Mutating an antibody Fv against an OmpA family protein

The starting design is an antibody Fv modelled against a bacterial OmpA family protein, possibly a single domain of it. All structures here are predictions, and every effect on binding is computed from them rather than measured.

Target sequence: MAKNPAWKLSVEGHTDNIGGAASNQDLSARRAAAVRQALVGGHHVAADRLTPAGFGASRPKETNDTLEGRARNRRVELVRQPGE

Starting design: VH: EVQLQESGPSLVKPSQTLSLTCSVTGDSVAKEDWSWIRKFPGNKLEYMGYINYDGGTYYHPSLKSRISITRDTSKNQYYLQLNSVTTEDTATYYCARNYGYYWGQGTSVTVSS VL: DIVLTQSPATLSVTPGDSVSLSCRASQSVDVDLHWYQQKSHESPRLLIKYIDIRMSGIPSRFSGSGSGTDFTLSINSVETEDFGMYFCQQSKSLPRTFGGGTKLEIK

The two are predicted to dock like this:
């Protein structure tokens, strides 16, 4: 199987908008790192195929005006990297 | 451009209280978490504690009986109070945003009679 | 408390050498392992958070690796500006703790 194009993923962490912007960027980076570790350790995924990144609250998926929307923004996404 | 500046005495006598101020510019003390960290002679670092954006605090267990971290959001400052100091508290004291993302210049404190 | 043991205590190198600095934790810290640099007369600076995430502005010659209890900071082709102290730090368990440091010095 090709090592690069279809196998490189960004592990993208996100938060709601509660708390400081710097704290949220860090929390989202931690979530991304934790998910990456679980994929490497629990699955046959090479560590160099997964790039962790935190975006804090800068990329909401749902409204931050409701408890449910904020809960859905607290997430990790796996996004295919350009370069496949 | 976040800037942190420690201020306070450079010499404190044993059994007295060490009081330090961290003045913050370029960010709001009310909106982030803020830490105190010290470096002993011999390059040992110790994480003393922090104050959260909501005012909650955490203290290192070995310091819990004599440390207090507080803030004044109207002055954009936060503070360290360390009671009953001994010569073993001689160190460089740093304030830091979050848990060490940005550090002040540090202030050298000697505890000596 | 989680104890972080850094080795070697001192590492003497010539600019251009590639080096690895070790940090071993007394128990698993998962991903909660970070690296700081402190040059002479400067405050510590966060280089890498969560094992291998470089902070903005940190040159790509710095990289982190490891998992669980064994972690490495690698510097590919050391430059003269890199000499100083390097500390690992864990944030898995309170209290947050630092390693004893590795001094990177010119041979």
């Amino acid at each position: 199987m090709a090592k690069n194009p279809a196998w490189k993923l960004s592990v993208e962490g996100h938060t709601d908008n509660i708390g400081g912007a710097a704290s949220n960027q860090d929390l989202s980076a931690r979530r991304a790192a934790a998910v990456r570790q679980a994929l490497v350790g629990g699955h046959h995924v090479a560590a160099d195929r997964l790039t962790p990144a935190g975006f804090g609250a800068s990329r909401p998926k749902e409204t931050n005006d409701t408890l449910e929307g904020r809960a859905r923004n607290r997430r990790v996404e796996l996004v295919r990297q350009p370069g496949e | 451009e976040v800037q942190l500046q420690e201020s306070g005495p450079s010499l404190v006598k044993p059994s007295q209280t060490l009081s330090l101020t961290c003045s913050v510019t370029g960010d709001s003390v009310a909106k982030e978490d803020w830490s105190w960290i010290r470096k002993f002679p011999g390059n040992k670092l110790e994480y003393m504690g922090y104050i959260n954006y909501d005012g909650g605090t955490y203290y290192h267990p070995s310091l819990k009986s004599r440390i207090s971290i507080t803030r004044d959001t109207s002055k954009n400052q936060y503070y360290l109070q360390l009671n009953s100091v001994t010569t073993e508290d001689t160190a460089t004291y740093y304030c830091a945003r979050n848990y060490g993302y940005y550090w002040g210049q540090g202030t050298s404190v000697t505890v000596s009679s | 408390d989680i104890v972080l043991t850094q080795s070697p205590a001192t590492l003497s190198v010539t600019p251009g050498d590639s080096v690895s600095l070790s940090c071993r934790a007394s128990q698993s810290v998962d991903v909660d392992l970070h690296w700081y640099q402190q040059k002479s007369h400067e405050s510590p600076r966060l280089l890498i958070k969560y094992i291998d995430i470089r902070m903005s502005g940190i040159p790509s010659r710095f990289s982190g690796s490891g998992s669980g209890t064994d972690f490495t900071l690698s510097i590919n082709s050391v430059e003269t500006e890199d000499f100083g102290m390097y500390f690992c730090q864990q944030s898995k368990s309170l209290p947050r703790t630092f390693g004893g440091g590795t001094k990177l010095e010119i041979k």

Numbering runs sequentially along each chain. Binder residues are introduced by VH or VL, and all others belong to the target.

The Fv lies along a helical stretch of the target. At one end, VH E32 hydrogen-bonds to the backbone of A21, A22 and S23, while VH K31 and Y53 meet the preceding loop. In the middle, VH Y101 and VL Y50 hydrogen-bond to D26, and salt bridges join VL K49 to D26 and VL D32 to R30. Farther along, VL V31 rests on A33, A34 and Q37, VL D52 pairs with R36, and VL I53 reaches P52 on a strand. Each candidate is compared with the parent, the best design up to that point.

1. Judge the candidate with VL D32T, Y50K and I53L: does predicted binding drop? Yes, it drops sharply, and no reliable pose emerges. In the parent, VL D32 in CDR-L1 pairs with R30, while in CDR-L2, VL Y50 covers D26, A29, R30 and A33 and VL I53 touches P52. Removing an acid and adding a lysine near R30 may be unfavorable, though the mutations cannot be judged separately.

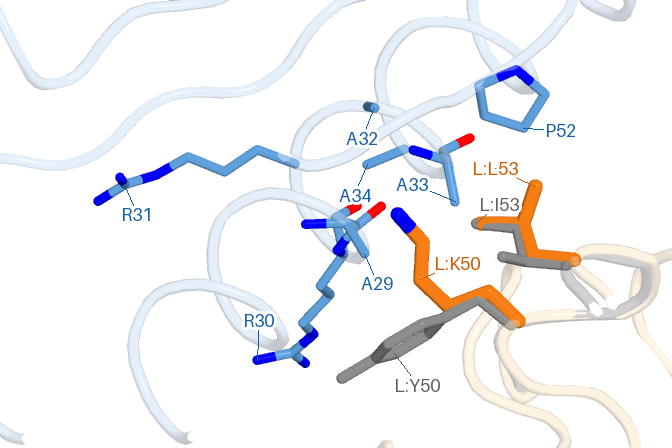
VL Y50K and I53L overlaid on the parent's pose near A29, R30, A33 and P52, with old side chains gray, new ones orange and target residues blue. These views use one predicted model apiece and draw its polar contacts as dashes; a bond that most other predictions lack is treated as absent in the text.

2. Do VH Y101H, VL Y50D and VL D52L help or hurt predicted binding? They hurt badly, leaving no trustworthy pose. Both tyrosines that hydrogen-bond to D26 are replaced, one in CDR-H3 and one in CDR-L2, and the acid paired with R36 goes too. An aspartate at VL 50 could also repel D26.

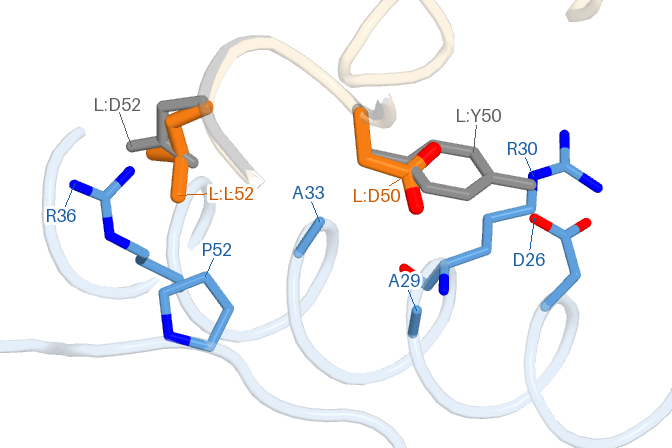
VL Y50D and D52L overlaid on the parent's pose near D26, R30, R36 and P52.

3. Is the candidate with VH D54S and VL D52V predicted to bind less or more avidly than the parent? More avidly, and it becomes the new parent. VH 54 in CDR-H2 has no stable target contact in either form. VL V52 trades the salt bridge to R36 for packing on R36 and P52. Arginine's hydrocarbon stem and proline's ring plausibly suit a small nonpolar neighbor.

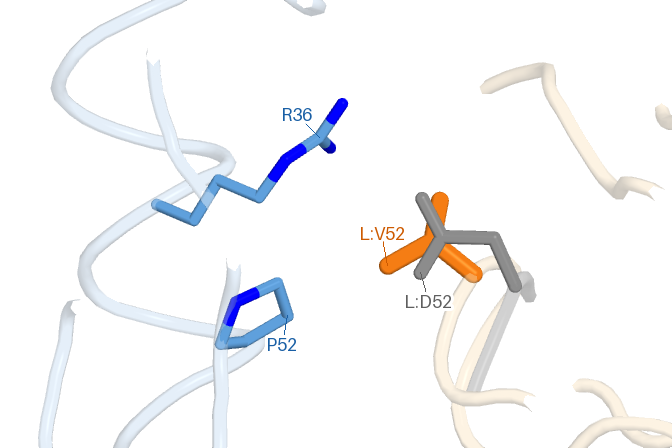
VL D52V beside target R36 and P52.

4. Consider VH K31R, VH Y101F and VL I53T. Do they raise, lower or preserve predicted binding? They roughly preserve it, so the parent stays. VH 31 in CDR-H1 bonds to G20 backbone to backbone, which arginine does as well as lysine. VH F101 still packs on D26 but cannot hydrogen-bond to it, and VL T53 only grazes P52 where isoleucine covered A29 and P52. Neither lost contact appears essential.

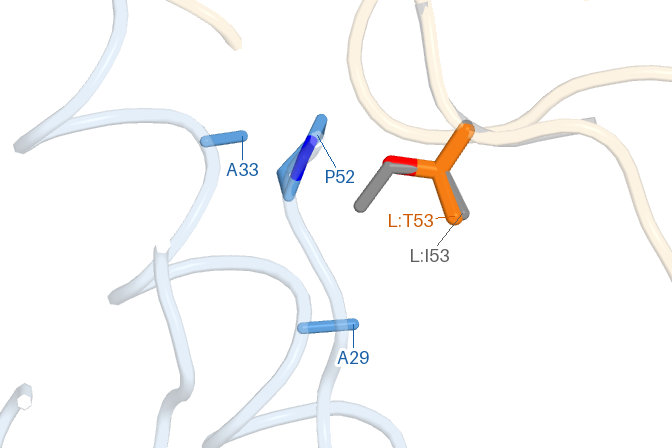
VL I53T with target A29, A33 and P52.

5. Judge VH E32S, D33P and Y101F: does predicted binding drop? No, it holds about steady, and the parent is kept. In CDR-H1, the short serine gives up glutamate's hydrogen bonds to A21, A22 and S23, while proline brushes S23 as aspartate did. VH F101 again loses its bond to D26. A new bond from VH N98 to D26, and packing of VH K31 on G20, may compensate.

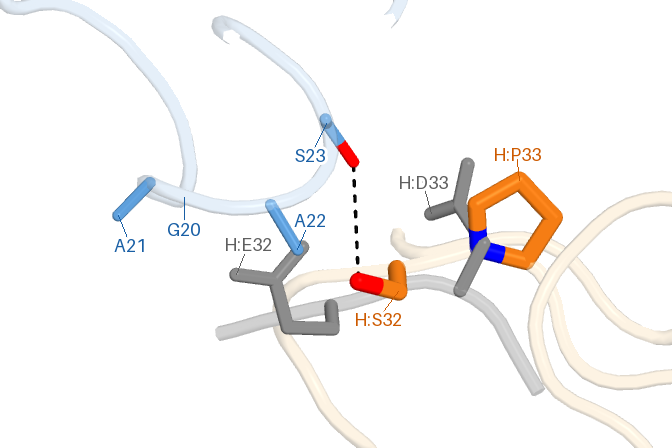
VH E32S and D33P beside target G20, A21, A22 and S23.

6. Do VH R97S, VL D32Q and VL Y50W help or hurt in the model? They hurt, and the candidate is set aside. VH 97 in CDR-H3 loses only a faint touch on A22. Neutral VL Q32 cannot form the salt bridge and scarcely reaches R30, while VL W50 covers the same four residues as tyrosine without the hydrogen bond to D26. Aromatic bulk apparently does not make up for these polar contacts.

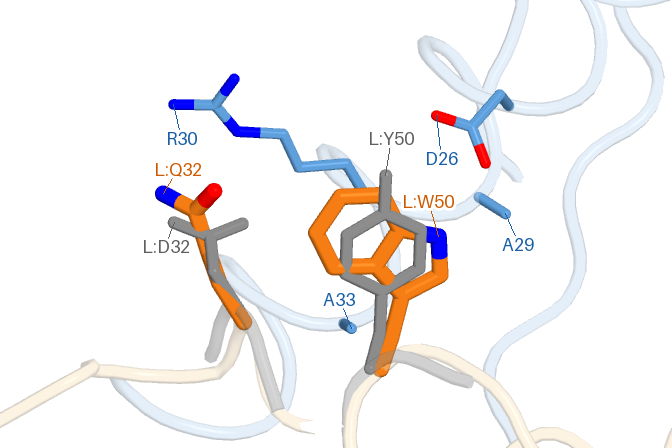
VL Y50W and D32Q against target D26, A29, R30 and A33.

7. Should the candidate with VL D32W and Y50T be expected to bind less or more avidly? Far less avidly, with no dependable pose. A bulky ring replaces the acid paired with R30, and threonine is probably too short to span the helix face and reach D26 as tyrosine does.

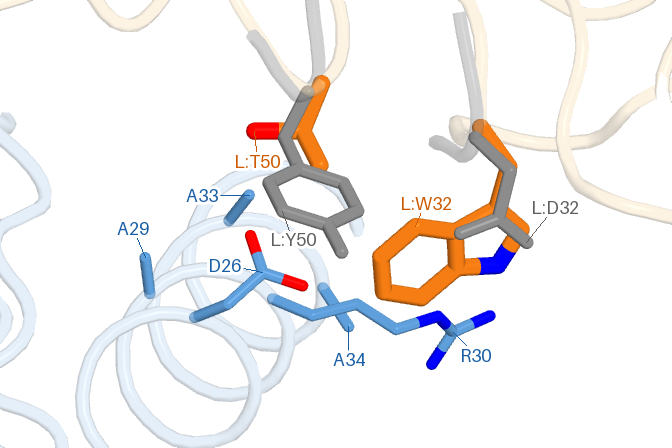
VL Y50T and D32W overlaid on the parent's pose near D26, A29, R30 and A33.

8. Consider VH Y53H in CDR-H2, with VL S91T and L94D in CDR-L3. Do they raise, lower or preserve predicted binding? They raise it, and all three pass into the new parent. None of these positions holds a steady target contact in the parent or the candidate, so any effect is presumably indirect. Elsewhere, VH Y99 gains a hydrogen bond to D26, VH Y101 packs on A22, and VL K92 no longer sits close to the like-charged R30.

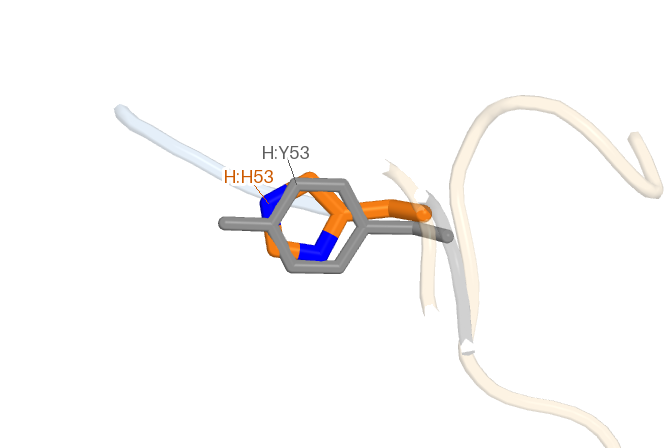
VH Y53H, with no target residue near enough to be drawn.

9. Judge VL V31R and V52W: does predicted binding drop? Yes, steeply, and the complex cannot be placed with confidence. In the parent, VL V31 in CDR-L1 fits against R30, A33, A34 and Q37, and VL V52 against R36 and P52. Both replacements are much larger and may crowd the helix, and the arginine adds positive charge near R30.

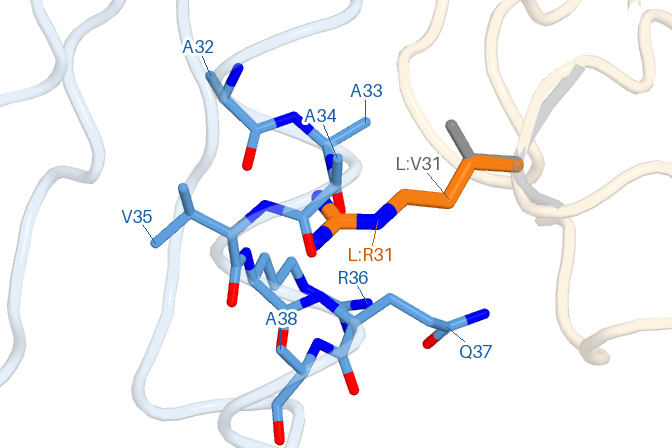
VL V31R overlaid on the parent's pose near A33, A34, R36 and Q37.

10. Do the reversions VL V52D and T91S help or hurt predicted binding? They hurt, so neither is kept. VL D52 regains its salt bridge to R36 in place of packing on R36 and P52. VL 91 stays out of contact, but the changes seen elsewhere in candidate 8 are undone, including the bond from VH Y99 to D26. Either mutation could be responsible.

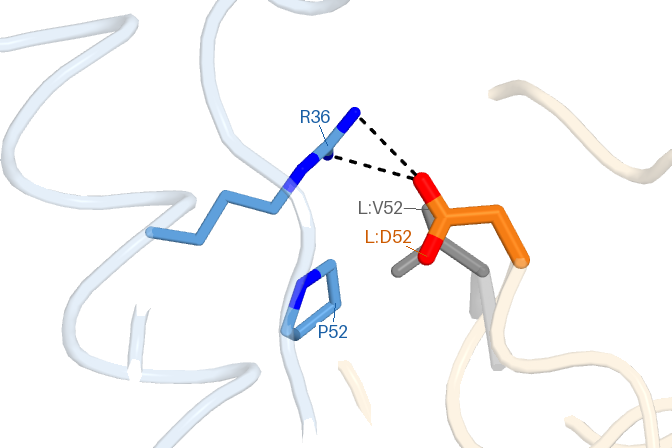
VL V52D beside target R36 and P52.

11. Is the candidate with VL D32F and Y50W predicted to bind less or more avidly? Much less avidly, and no convincing pose is found. As in candidate 6, the acid facing R30 and the hydroxyl facing D26 are both removed. Two large rings side by side may also be harder to accommodate than glutamine beside tryptophan.

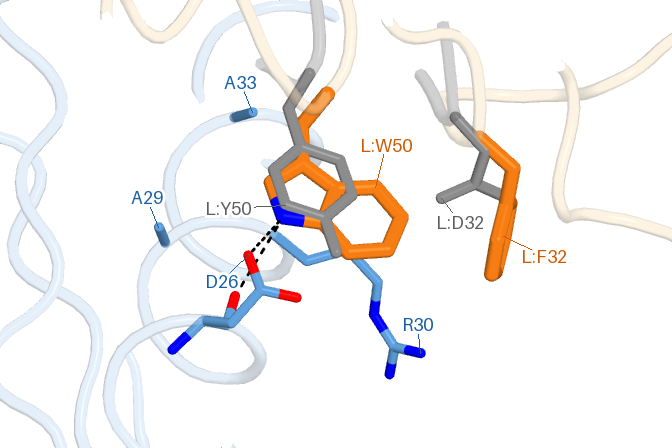
VL Y50W and D32F with target D26, A29, R30 and A33.

12. Consider VH N52K, VH S54D and VL T91S. Do they raise, lower or preserve predicted binding? They leave it about level, and the parent stands. Neither the two CDR-H2 positions nor VL 91 steadily touches the target, before or after. VH Y99 again loses its bond to D26, and VH Y101 its packing on A22. Since VL T91S and VH S54D are tolerated here, VL 52 looks the likelier cause of the shifts in candidates 3 and 10.

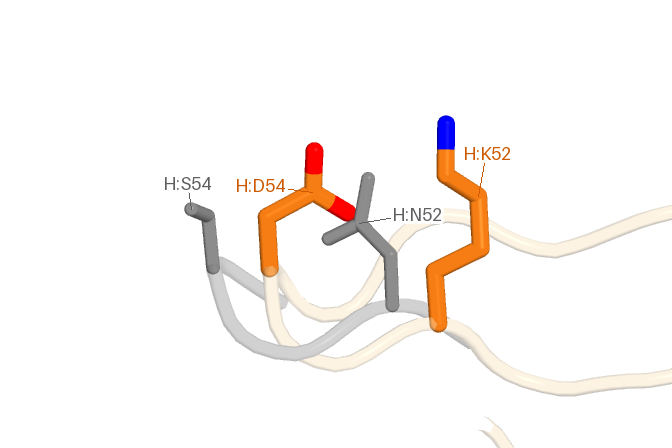
VH N52K and S54D, with no target residue close enough to show.

13. Judge VH E32Y and VL Y50N: does predicted binding drop? Yes, heavily, with no reliable pose. Tyrosine lacks the carboxylate that VH E32 presents to the start of the helix, and asparagine lacks the ring that VL Y50 lays across its middle. Candidate 5 manages without that glutamate, which points toward VL Y50N or the added bulk at VH 32.

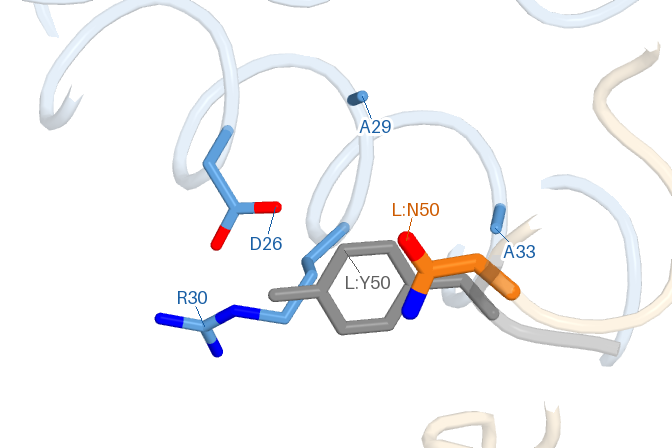
VL Y50N with target D26, A29, R30 and A33.

14. Do VH Y101N and VL K49F help or hurt predicted binding? They help, and both are carried forward. VH N101 only skims A22, where tyrosine packed on A22 and D26 and hydrogen-bonded to D26. The framework residue VL 49 exchanges its salt bridge to D26 for packing on A29, and VL V31 loses touch with A34. The lost contacts do not explain a gain. Perhaps phenylalanine suits the small nonpolar A29, while VH Y99 and VL Y50 suffice for D26.

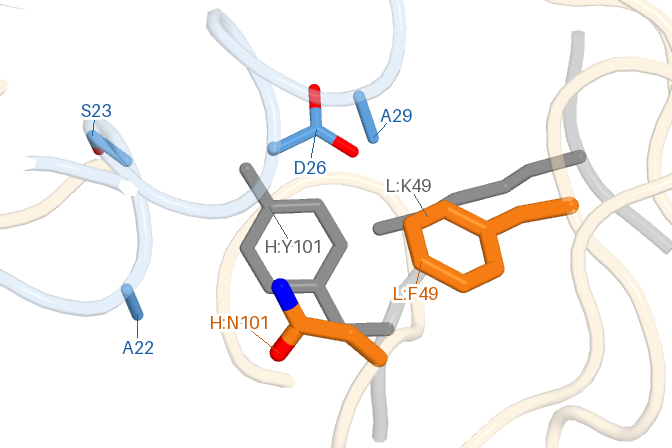
VL K49F and VH Y101N near target A22, S23, D26 and A29.

15. Should the candidate with VH R97L, VH N101D and VL Y50S be expected to bind less or more avidly? Far less avidly, and its pose is unresolved. In the parent, VH R97 packs on A22 and VH N101 lightly touches it. The mutations make CDR-H3 more negative near the acidic D26, and serine probably leaves bare the surface that VL Y50 covers.

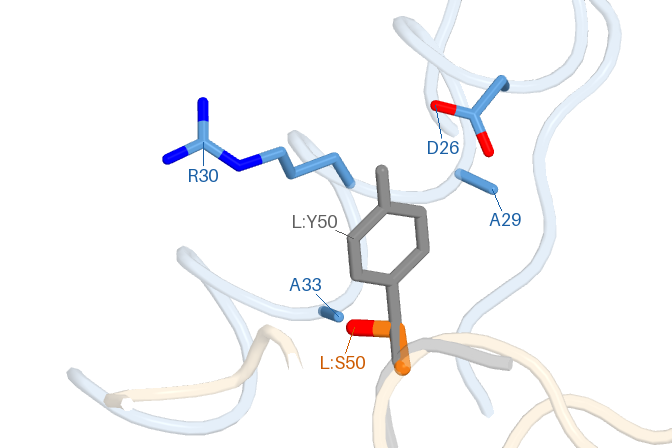
VL Y50S overlaid on the parent's pose near D26, A29, R30 and A33.

16. Consider VH Y99L, VL D30H and VL I53L. Do they raise, lower or preserve predicted binding? They lower it, and the parent remains. VH L99 in CDR-H3 packs on D26 but cannot hydrogen-bond, and VH R97 comes away from A22. VL 30 in CDR-L1 goes from grazing Q37 to packing on A34, while VL L53 keeps isoleucine's contacts with A29 and P52. The bond from VH Y99, dispensable in candidate 12, may matter more now that D26 has fewer partners.

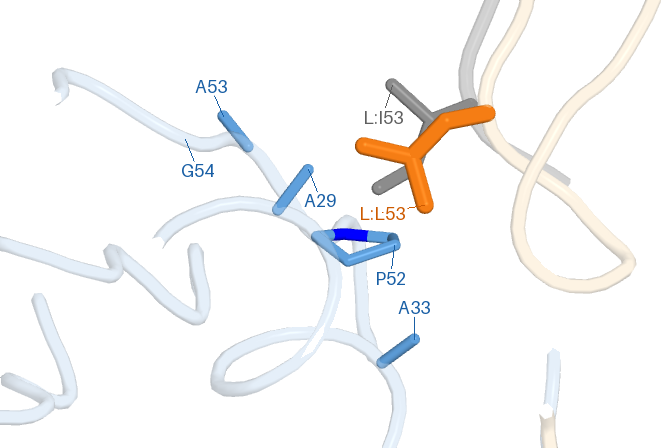
VL I53L with target A29, A33 and P52.

17. Judge VH E32D and VL Y50P: does predicted binding drop? Yes, by a large margin, and the pose shifts. The shorter VH D32 keeps most of glutamate's contacts but misses the backbone of A21. VL P50 packs on A29, R30 and A33 yet leaves D26, as does VH Y99, and VL F49 slides from A29 to R30. Losing both tyrosine bonds to D26 is a plausible cause.

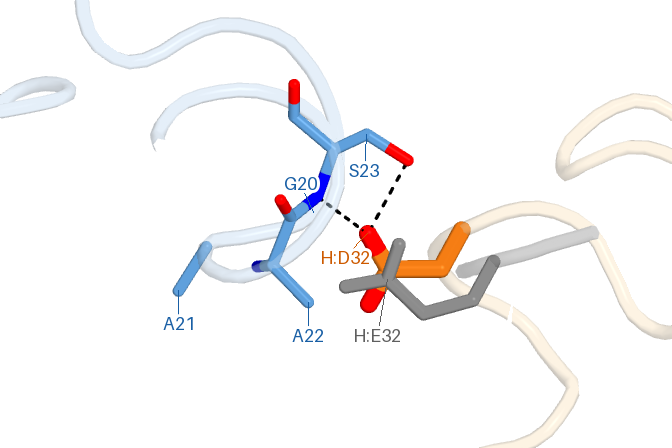
VH E32D beside target G20, A21, A22 and S23.

The best design is candidate 14, carrying VH Y53H, D54S and Y101N with VL K49F, D52V, S91T and L94D. It is predicted to bind far better than the start, with a confidently modelled interface.

Final design: VH: EVQLQESGPSLVKPSQTLSLTCSVTGDSVAKEDWSWIRKFPGNKLEYMGYINHSGGTYYHPSLKSRISITRDTSKNQYYLQLNSVTTEDTATYYCARNYGNYWGQGTSVTVSS VL: DIVLTQSPATLSVTPGDSVSLSCRASQSVDVDLHWYQQKSHESPRLLIFYIVIRMSGIPSRFSGSGSGTDFTLSINSVETEDFGMYFCQQTKSDPRTFGGGTKLEIK

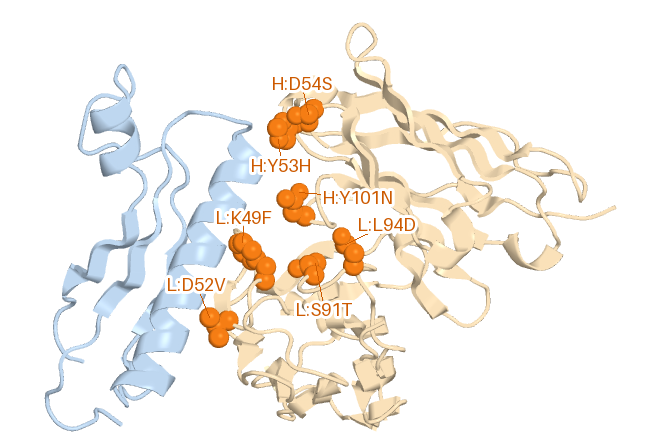
The final complex, with the target pale blue, the binder pale orange and side chains that differ from the start as orange spheres.

What does this target want from a binder? The predictions favor a tyrosine at VL 50, with its ring across A29, R30 and A33 and its hydroxyl on D26, beside an aspartate at VL 32 for R30. Every candidate that replaces either fares worse, although none changes one alone, and VL 32 never changes without VL 50. A second tyrosine at VH 99 appears useful for D26, whereas VH 101 can be small and neutral.

Around this center, the models favor nonpolar packing: valine at VL 31 against the helix, phenylalanine at VL 49 on A29, valine at VL 52 on R36 and P52, and isoleucine or something similar at VL 53. At the start of the helix, glutamate at VH 32 supplies hydrogen bonds and VH R97 rests on A22, though the glutamate seems replaceable in some settings. The predictions argue against stripping D26 of its tyrosine partners, removing the acid opposite R30, enlarging VL 31 and VL 52 together, or assuming that a salt bridge always beats close nonpolar contact.